# Substitutions in a minibinder against a WecB/TagA/CpsF family protein

The target is an exopolysaccharide biosynthesis protein of the WecB/TagA/CpsF family from Roseobacteraceae.

Target sequence: MTHLDYPRGYARARLPNGNRQSPAHASRSAVPGWLDPEDRPVFVTAHPPYFARIYVPPAGKGLAGHYEIGLTHQSRRDLLTDLEARIGRGRGFAVATLNLDHVVKLRHSARFREAYDAHSHIVADGNPIVWLARMAGQDVKLTPGSELVLPVAEMAARTGVSLGLFGGTPESLAQARTAIETHAPDARVANCLAPPVGFDPDGTDAEVFISTMQESDAAIWLLALGAPKQEILASRAFARMPDRGFLSVGAGLDFIAGCQRRAPGVVRSLALEWAWRMAGDPARLAPRYGKCIAILPKLAEAALLQRSELQGR

Starting binder sequence: MSQYTRDAIAFFASPDLEGKGRVLDRMSNADFRLFYFVFHPDMNGELKRLLDRFRRIHRRRAR

Predicted complex (target, then binder):
Amino acid sequence: MTHLDYPRGYARARLPNGNRQSPAHASRSAVPGWLDPEDRPVFVTAHPPYFARIYVPPAGKGLAGHYEIGLTHQSRRDLLTDLEARIGRGRGFAVATLNLDHVVKLRHSARFREAYDAHSHIVADGNPIVWLARMAGQDVKLTPGSELVLPVAEMAARTGVSLGLFGGTPESLAQARTAIETHAPDARVANCLAPPVGFDPDGTDAEVFISTMQESDAAIWLLALGAPKQEILASRAFARMPDRGFLSVGAGLDFIAGCQRRAPGVVRSLALEWAWRMAGDPARLAPRYGKCIAILPKLAEAALLQRSELQGR
Amino acid sequence: MSQYTRDAIAFFASPDLEGKGRVLDRMSNADFRLFYFVFHPDMNGELKRLLDRFRRIHRRRAR
Repeated sequence: MTHLDYPRGYARARLPNGNRQSPAHASRSAVPGWLDPEDRPVFVTAHPPYFARIYVPPAGKGLAGHYEIGLTHQSRRDLLTDLEARIGRGRGFAVATLNLDHVVKLRHSARFREAYDAHSHIVADGNPIVWLARMAGQDVKLTPGSELVLPVAEMAARTGVSLGLFGGTPESLAQARTAIETHAPDARVANCLAPPVGFDPDGTDAEVFISTMQESDAAIWLLALGAPKQEILASRAFARMPDRGFLSVGAGLDFIAGCQRRAPGVVRSLALEWAWRMAGDPARLAPRYGKCIAILPKLAEAALLQRSELQGR
Repeated sequence: MSQYTRDAIAFFASPDLEGKGRVLDRMSNADFRLFYFVFHPDMNGELKRLLDRFRRIHRRRAR
């Protein structure tokens, strides 16, 4: 079986940037008015085509330049259709989702940017990301990573491949396995791995877990570690196993295990009002919430400029 | 900061439907269409009805 469409990454090293092979292919359009000339984008981290690009504002002097992250798939349906087709061809994937918390982390961490750069699939996992994409002119749909677990289990059952679960505790993994097998009786969970508290996805212990994944027959791994750990682990595992799938699902295993509940739609409307009201008065933000919301107006301006560029075509 | 972003912030900062309606009323037709496209899908029923009312108003202005 060959995986020629998605090489090891190191003919193109940190894959997935299809137009990053040459700096001459990067867009050198006029710098948007909201960008400091010294903060010009250096590259978009996801493969073209993009449905939307999400600006990552610079974090002061720590990371020279800023970049944009491409949302690669418009909806859950588009994502799962492509993932199922890849499985049928023996190709792997790395799926990350994007919300404002990820954007804040991407501002401050070159390692996290490198991890996202290695992902083949990036979808919107927060209403602010969906709003920003819509402001940029693209009707991107919300695709929460936590809601991908059971649809992926159904896909695994249809395609005859097995699942691996990574994260949580042994108890929560056992409950998640039961929920998966109840929902999709033909799905097979081949392995469950619960890392220790304080697990470092870049440490030597992570190599042991990656080797265990490699020896398993699980074709698709659901990673429930939270950001940035799951995306960093996924990038390393995918580099080693380019014919397998890795999905960062956050709290999704705990949701199906019954350990957490999803927020209802009324909560989303309240979060919408809270986010934009607080974005206009950041001095009142509690420190632990302020980073995500304070950047929202800058992101909105970037999205409006992107919309203007599309309309000008 | 663009007028669109200022108006979006002002809408959500307004404490009642009357104040929110005044913000929608002052938007240009183009800004209102974008605001509707971006935010209407995620609003509760009360706010959706408010936006639907101003959608009709803005359509009349665009003739």

All structures and outcomes here are computed rather than measured, with each effect drawn from a comparison of how predicted interfaces score.

## Trial 1: Y4I and K20E

Y4I replaces a tyrosine in binder helix 1 that rests on target M135 and L304, while K20E reverses the charge of a helix 2 lysine paired with target E273. The variant scores far below the starting design, which remains the current lead. It has no reliable predicted placement. Losing the aromatic ring could be responsible, as could setting an acid opposite an acid.

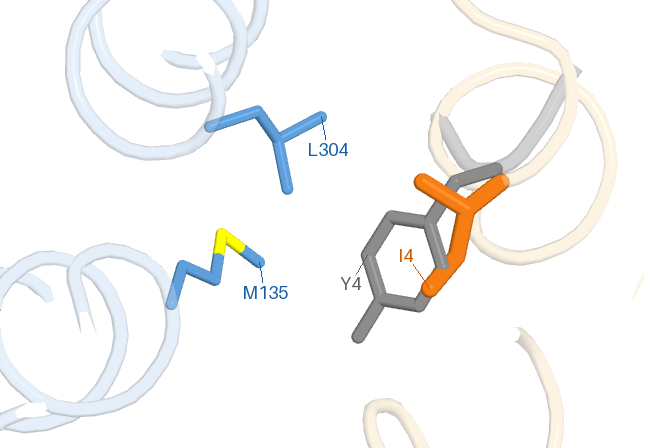
Y4I overlaid on the earlier pose, with the old side chain gray, the new one orange, and target M135 and L304 blue. The close-ups each come from a single predicted structure, whose polar contacts are dashed; the description keeps to bonds found in a majority of the models.

## Trial 2: F39V

In helix 3, F39V shrinks a phenylalanine lying against target W131, M135, L272 and W276. The result scores far below the current lead and is discarded. Its position on the target is uncertain; valine is probably too short to cover this broad nonpolar patch.

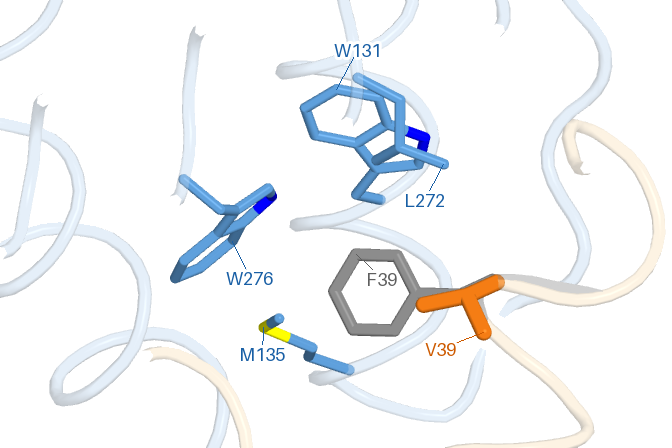
F39V overlaid on the earlier pose, with target W131, M135, L272 and W276.

## Trial 3: Y4S and P41I

Y4S removes the ring that meets target M135 and L304, and P41I replaces a helix 3 proline resting on target R134. Together they score far below the current lead and are dropped. No dependable arrangement emerges. Serine may give up useful nonpolar surface, or isoleucine may alter the backbone near the end of the helix.

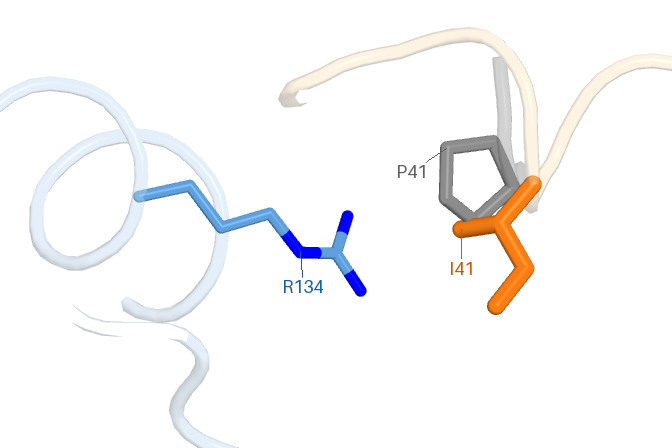
P41I superimposed on the earlier pose beside target R134.

## Trial 4: T5N and F12Y

Both substitutions fall in helix 1. Binder T5 touches target P297 and hydrogen bonds to target E301, while binder F12 lies against target L272, E273 and W276. This pair scores far below the current lead, which stands. The binder cannot be placed with confidence. Asparagine lacks the methyl group of threonine, and tyrosine adds a hydroxyl that may be costly to bury, so either could disturb the fit.

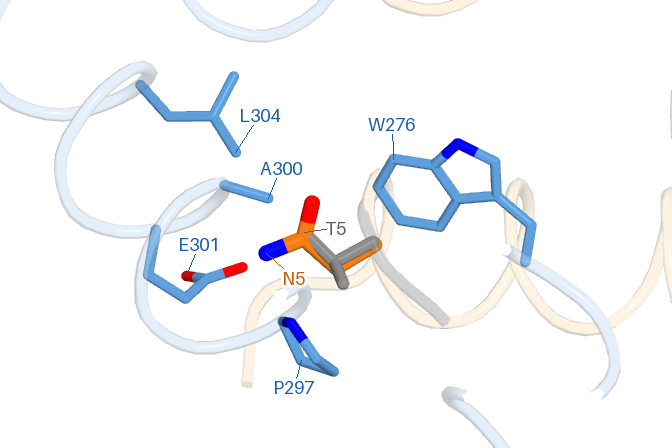
T5N overlaid on the earlier pose, with target W276, P297, A300, E301 and L304.

## Trial 5: F37E

F37E puts an acid in helix 3, where phenylalanine leans on target R134 and D139. The variant scores above the current lead and takes its place.

Binder E37 forms a salt bridge with target R307. A carboxylate plausibly suits these charged surroundings better than a nonpolar ring does. The gain comes even though binder K20 loses its salt bridge to target E273 and binder F39 loses contact with target W276.

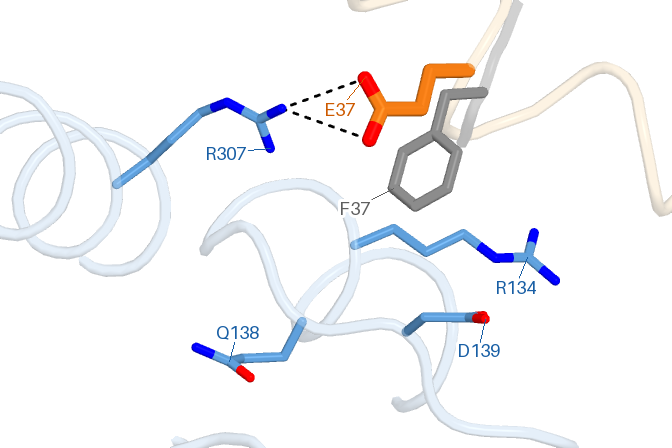
F37E among target R134, Q138, D139 and R307.

## Trial 6: Y4F

With E37 now in place, Y4F removes the hydroxyl from the ring that contacts target M135 and L304. It scores about level with the current lead and is not adopted. Binder F4 keeps only the contact with target L304, while binder I9 and F39 regain target G280 and W276, respectively. The hydroxyl appears dispensable.

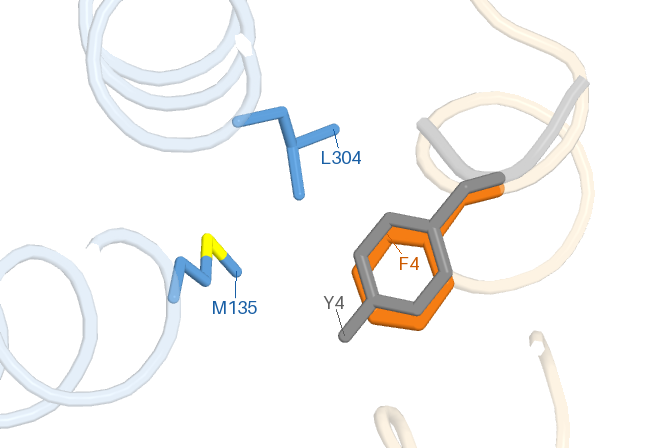
Y4F beside target M135 and L304.

## Trial 7: A13E, A30R and H40Y

A13E in helix 1 joins A30R and H40Y in helix 3, all at positions without lasting target contact. The combination scores far below the current lead and is set aside. Binder E13 now touches target R277, while binder R30 and Y40 stay unengaged. These contacts do not explain the drop.

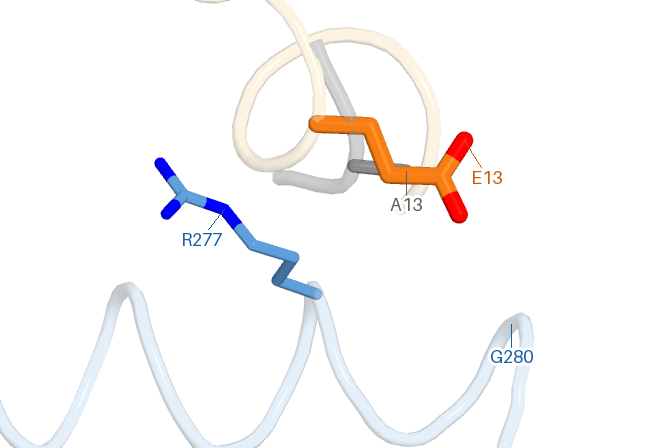
A13E with target R277 and G280.

## Trial 8: A13F, M43F and N44D

A13F enlarges the helix 1 alanine, and M43F and N44D alter the loop after helix 3. Of the old residues, only N44 reaches the target, grazing its L270. Scoring above the current lead, this variant carries all three substitutions forward.

The new contacts are faint: binder F13 brushes target R277 and I293, binder F43 target W131, and binder D44 target S269. Binder F39 meanwhile loses target M135. Added aromatic surface at the interface edge may help, but no single substitution can take the credit.

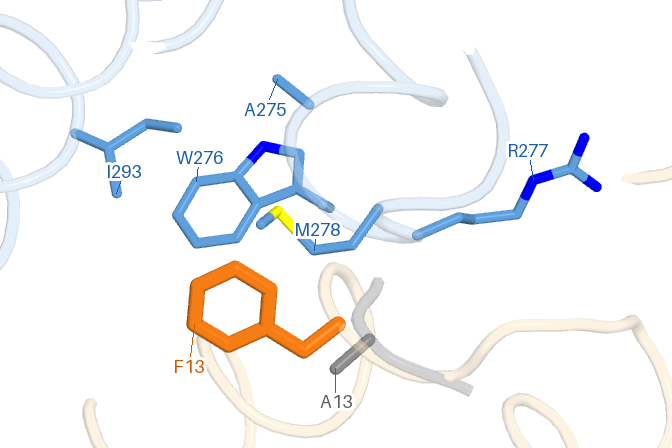
A13F with target A275, W276, R277, M278 and I293.

## Trial 9: P15A and D42I

P15A changes a loop proline with no persistent target contact. D42I replaces a helix 3 aspartate that hydrogen bonds to target W131 and forms a salt bridge with target R134. The pair scores far below the current lead and goes no further. The predicted placement is unreliable. Isoleucine can make neither polar interaction, a likely cause, although the loop change may contribute.

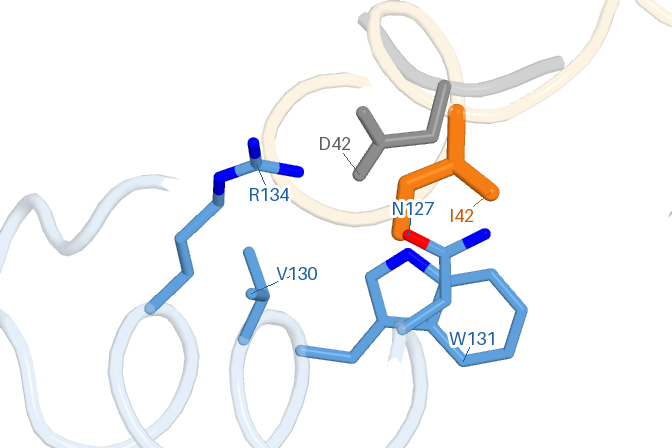
D42I overlaid on the earlier pose, with target N127, V130, W131 and R134.

## Trial 10: K20D

K20D reverses the charge of the helix 2 lysine, which by now has no regular partner on the target. It scores far below the current lead, so lysine stays. The aspartate finds no partner either, leaving the loss unexplained by contacts. Longer-range repulsion from target E273 is one possibility, and would also fit the variant containing K20E.

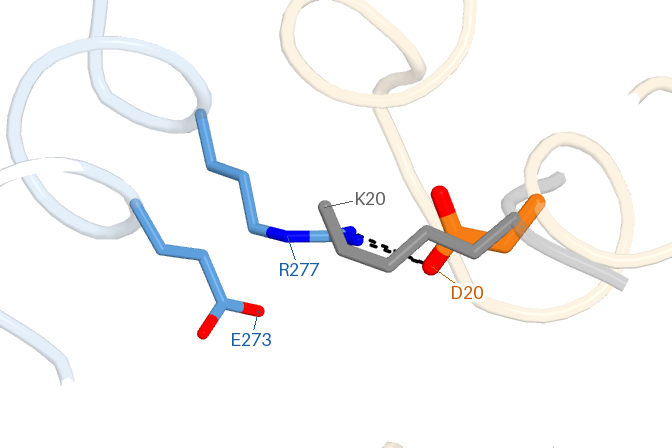
K20D with target E273 and R277.

## Trial 11: P41Q

P41Q exchanges the helix 3 proline that sits against target R134 for a flexible polar residue. The design scores far below the current lead and is not kept. Binder Q41 only skims target R134, D139 and K141, and binder K20 comes near the similarly charged target R277. The compact, rigid proline may provide a fit that neither glutamine nor the earlier isoleucine reproduces.

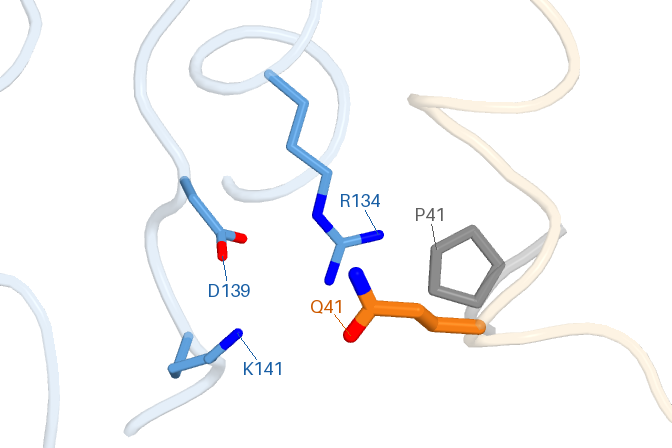
P41Q with target R134, D139 and K141.

## Trial 12: Y4F and P15K

Y4F again trims the tyrosine on target M135 and L304, now alongside P15K at the loop position that lacks a stable contact. This variant scores above the current lead and succeeds it.

Binder F4 rests on both target M135 and L304, binder K15 lightly touches target A279, and binder F39 recovers target M135. Since Y4F alone makes little difference in trial 6, P15K may be contributing. The background has changed since then, however, so neither effect is isolated.

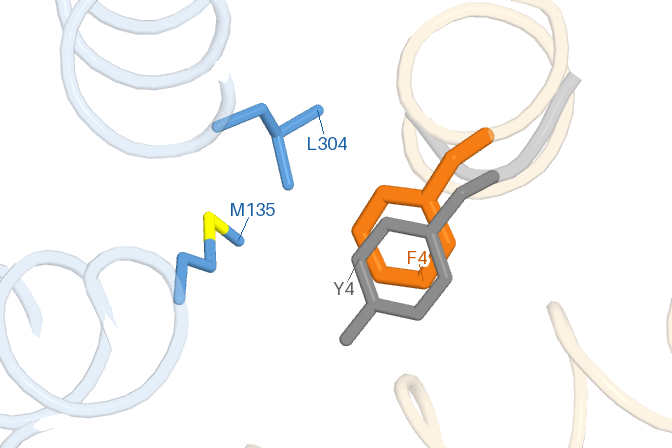
Y4F with target M135 and L304.

## Trial 13: V38W, D42N and D44W

V38W enlarges a helix 3 valine nestled against target W131, M135 and R134, with a backbone hydrogen bond to the last. D42N neutralizes the aspartate bonded to target W131 and R134, and D44W replaces a loop residue now grazing target L272. The three together score far below the current lead and are abandoned. No trustworthy complex is predicted. Crowding at position 38 and loss of the salt bridge are both plausible causes, and D44W cannot be excluded.

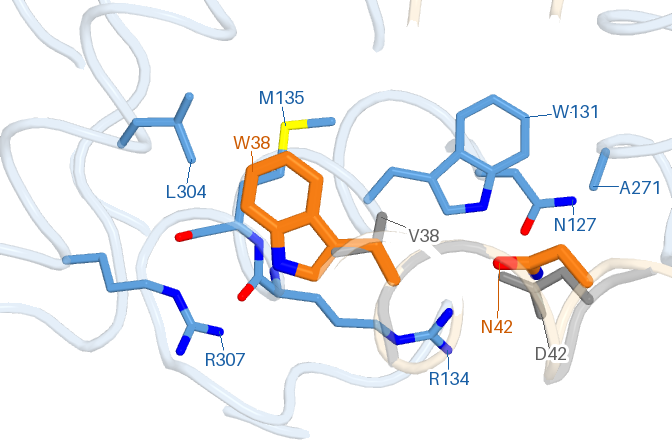
V38W and D42N overlaid on the earlier pose, with target residues including W131, R134 and M135.

## Trial 14: S2V and F12M

S2V replaces a serine near the binder's N terminus that hydrogen bonds to target E301 through both backbone and side chain. F12M replaces the helix 1 ring now lying on target M278. The variant scores far below the current lead, which is retained.

Binder V2 has no lasting contact, and binder M12 lies on target W131 instead. Binder F4 loses target L304, and binder T5 loses its hydrogen bond to target E301. New contacts from binder M1, T5 and F13 to target L304, A300 and Y289, respectively, do not compensate. Helix 1 seems to settle differently, though either substitution could cause this.

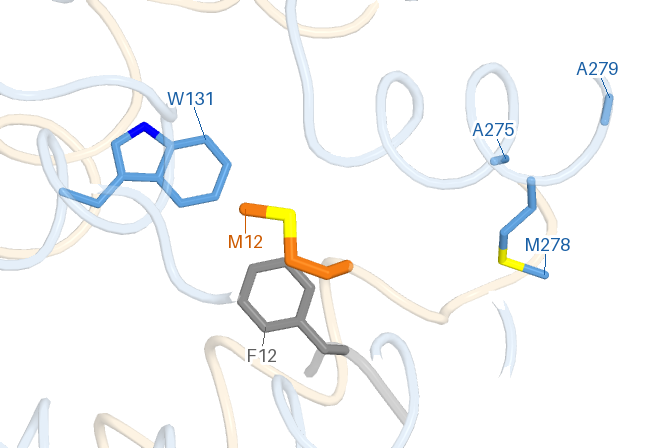
F12M with target W131, A275, M278 and A279.

## Trial 15: V38M and D42S

V38M lengthens the side chain seated on target W131, R134 and M135, while D42S removes the carboxylate that engages target W131 and R134. Scoring far below the current lead, the pair is dropped. Its placement is unresolved. Every variant lacking binder D42 has fared poorly, which suggests the charge matters, but each also carries another substitution.

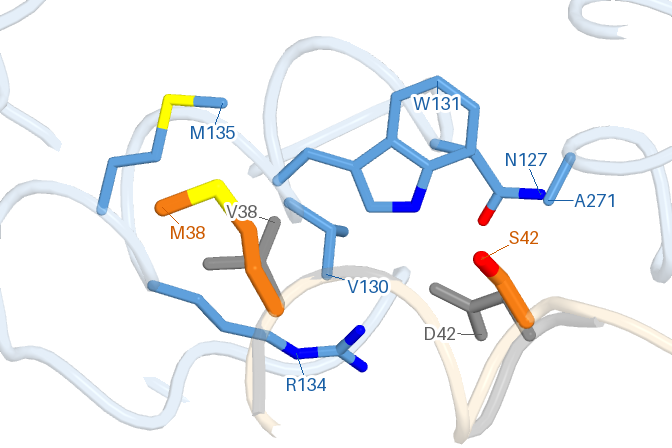
V38M and D42S superimposed on the earlier pose, with target residues including N127, W131, R134 and M135.

## Trial 16: L34S

L34S puts a small polar residue in helix 3, where leucine lies along target R307. On its own it scores far below the current lead, and leucine stays. The prediction yields no secure arrangement. Leucine probably covers the nonpolar stem of the arginine that binder E37 pairs with, and serine may also weaken the helix.

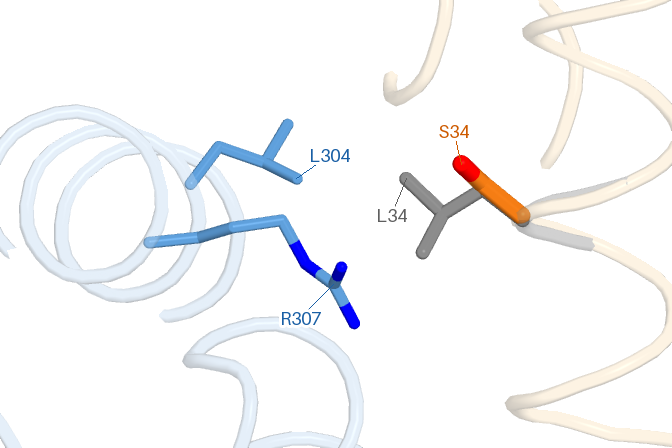
L34S overlaid on the earlier pose, with target L304 and R307.

## Trial 17: S14D

S14D adds a charge at a loop serine in glancing contact with target A279. It scores roughly the same as the current lead and is not carried forward. The binder shifts on the target, and its D14 makes no consistent contact, suggesting that the serine's light touch contributes little.

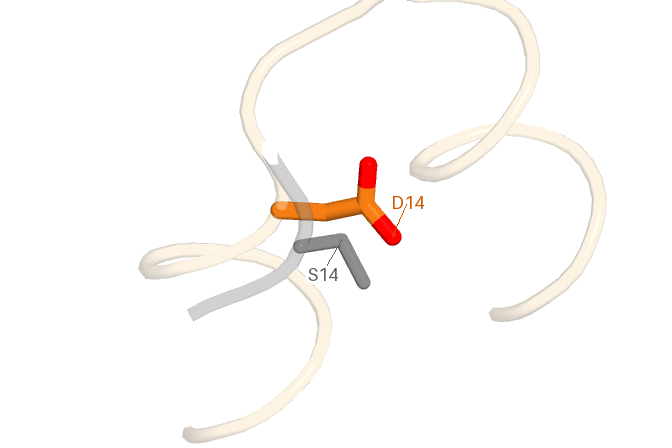
S14D, with no target residue near enough to be drawn.

## The design carrying Y4F, A13F, P15K, F37E, M43F and N44D

The best design overall comes from trial 12. It scores far above the starting design, and its interface is predicted with confidence.

Final binder sequence: MSQFTRDAIAFFFSKDLEGKGRVLDRMSNADFRLFYEVFHPDFDGELKRLLDRFRRIHRRRAR

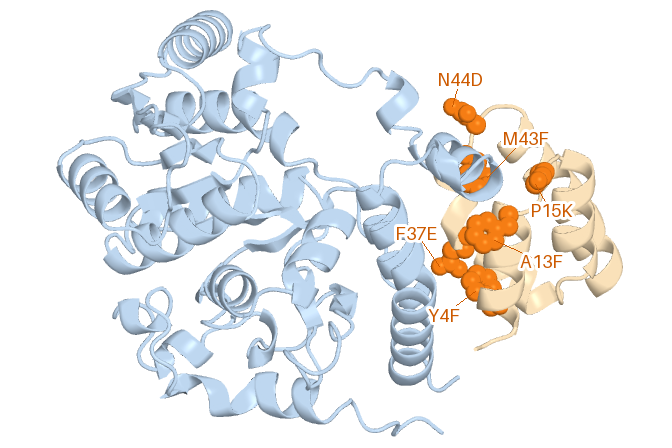
The whole final complex, with the target pale blue, the binder pale orange, and side chains that differ from the start as orange spheres.

## What the predictions favor against this target

In binder helix 3, the predictions favor nonpolar side chains flanked by acids that meet the target's arginines. A compact V38 and an aromatic F39 cover target W131 and M135. On one side, binder L34 and E37 engage target R307; on the other, binder P41 and D42 engage target R134, with D42 also hydrogen bonding to target W131. Single substitutions support leucine at 34, glutamate at 37, phenylalanine at 39 and proline at 41, whereas the case for V38 and D42 rests on contacts and combined changes.

In and just before helix 1, they favor small hydroxyl residues, S2 and T5, to hydrogen bond with target E301, and an aromatic ring at position 4 against target M135 and L304. In the final model, binder I9 meets target P297, and binder F12 and F13 lie on target M278, though none is tested alone.

Predicted binding suffers when binder L34 or F39 is shrunk, P41 is replaced, or position 20 becomes acidic. It also suffers in combinations that enlarge V38, remove the charge of D42, strip the ring from position 4, or alter F12 together with S2 or T5. Positions without steady contacts also call for care, since changing them can cost as heavily as changing the interface itself.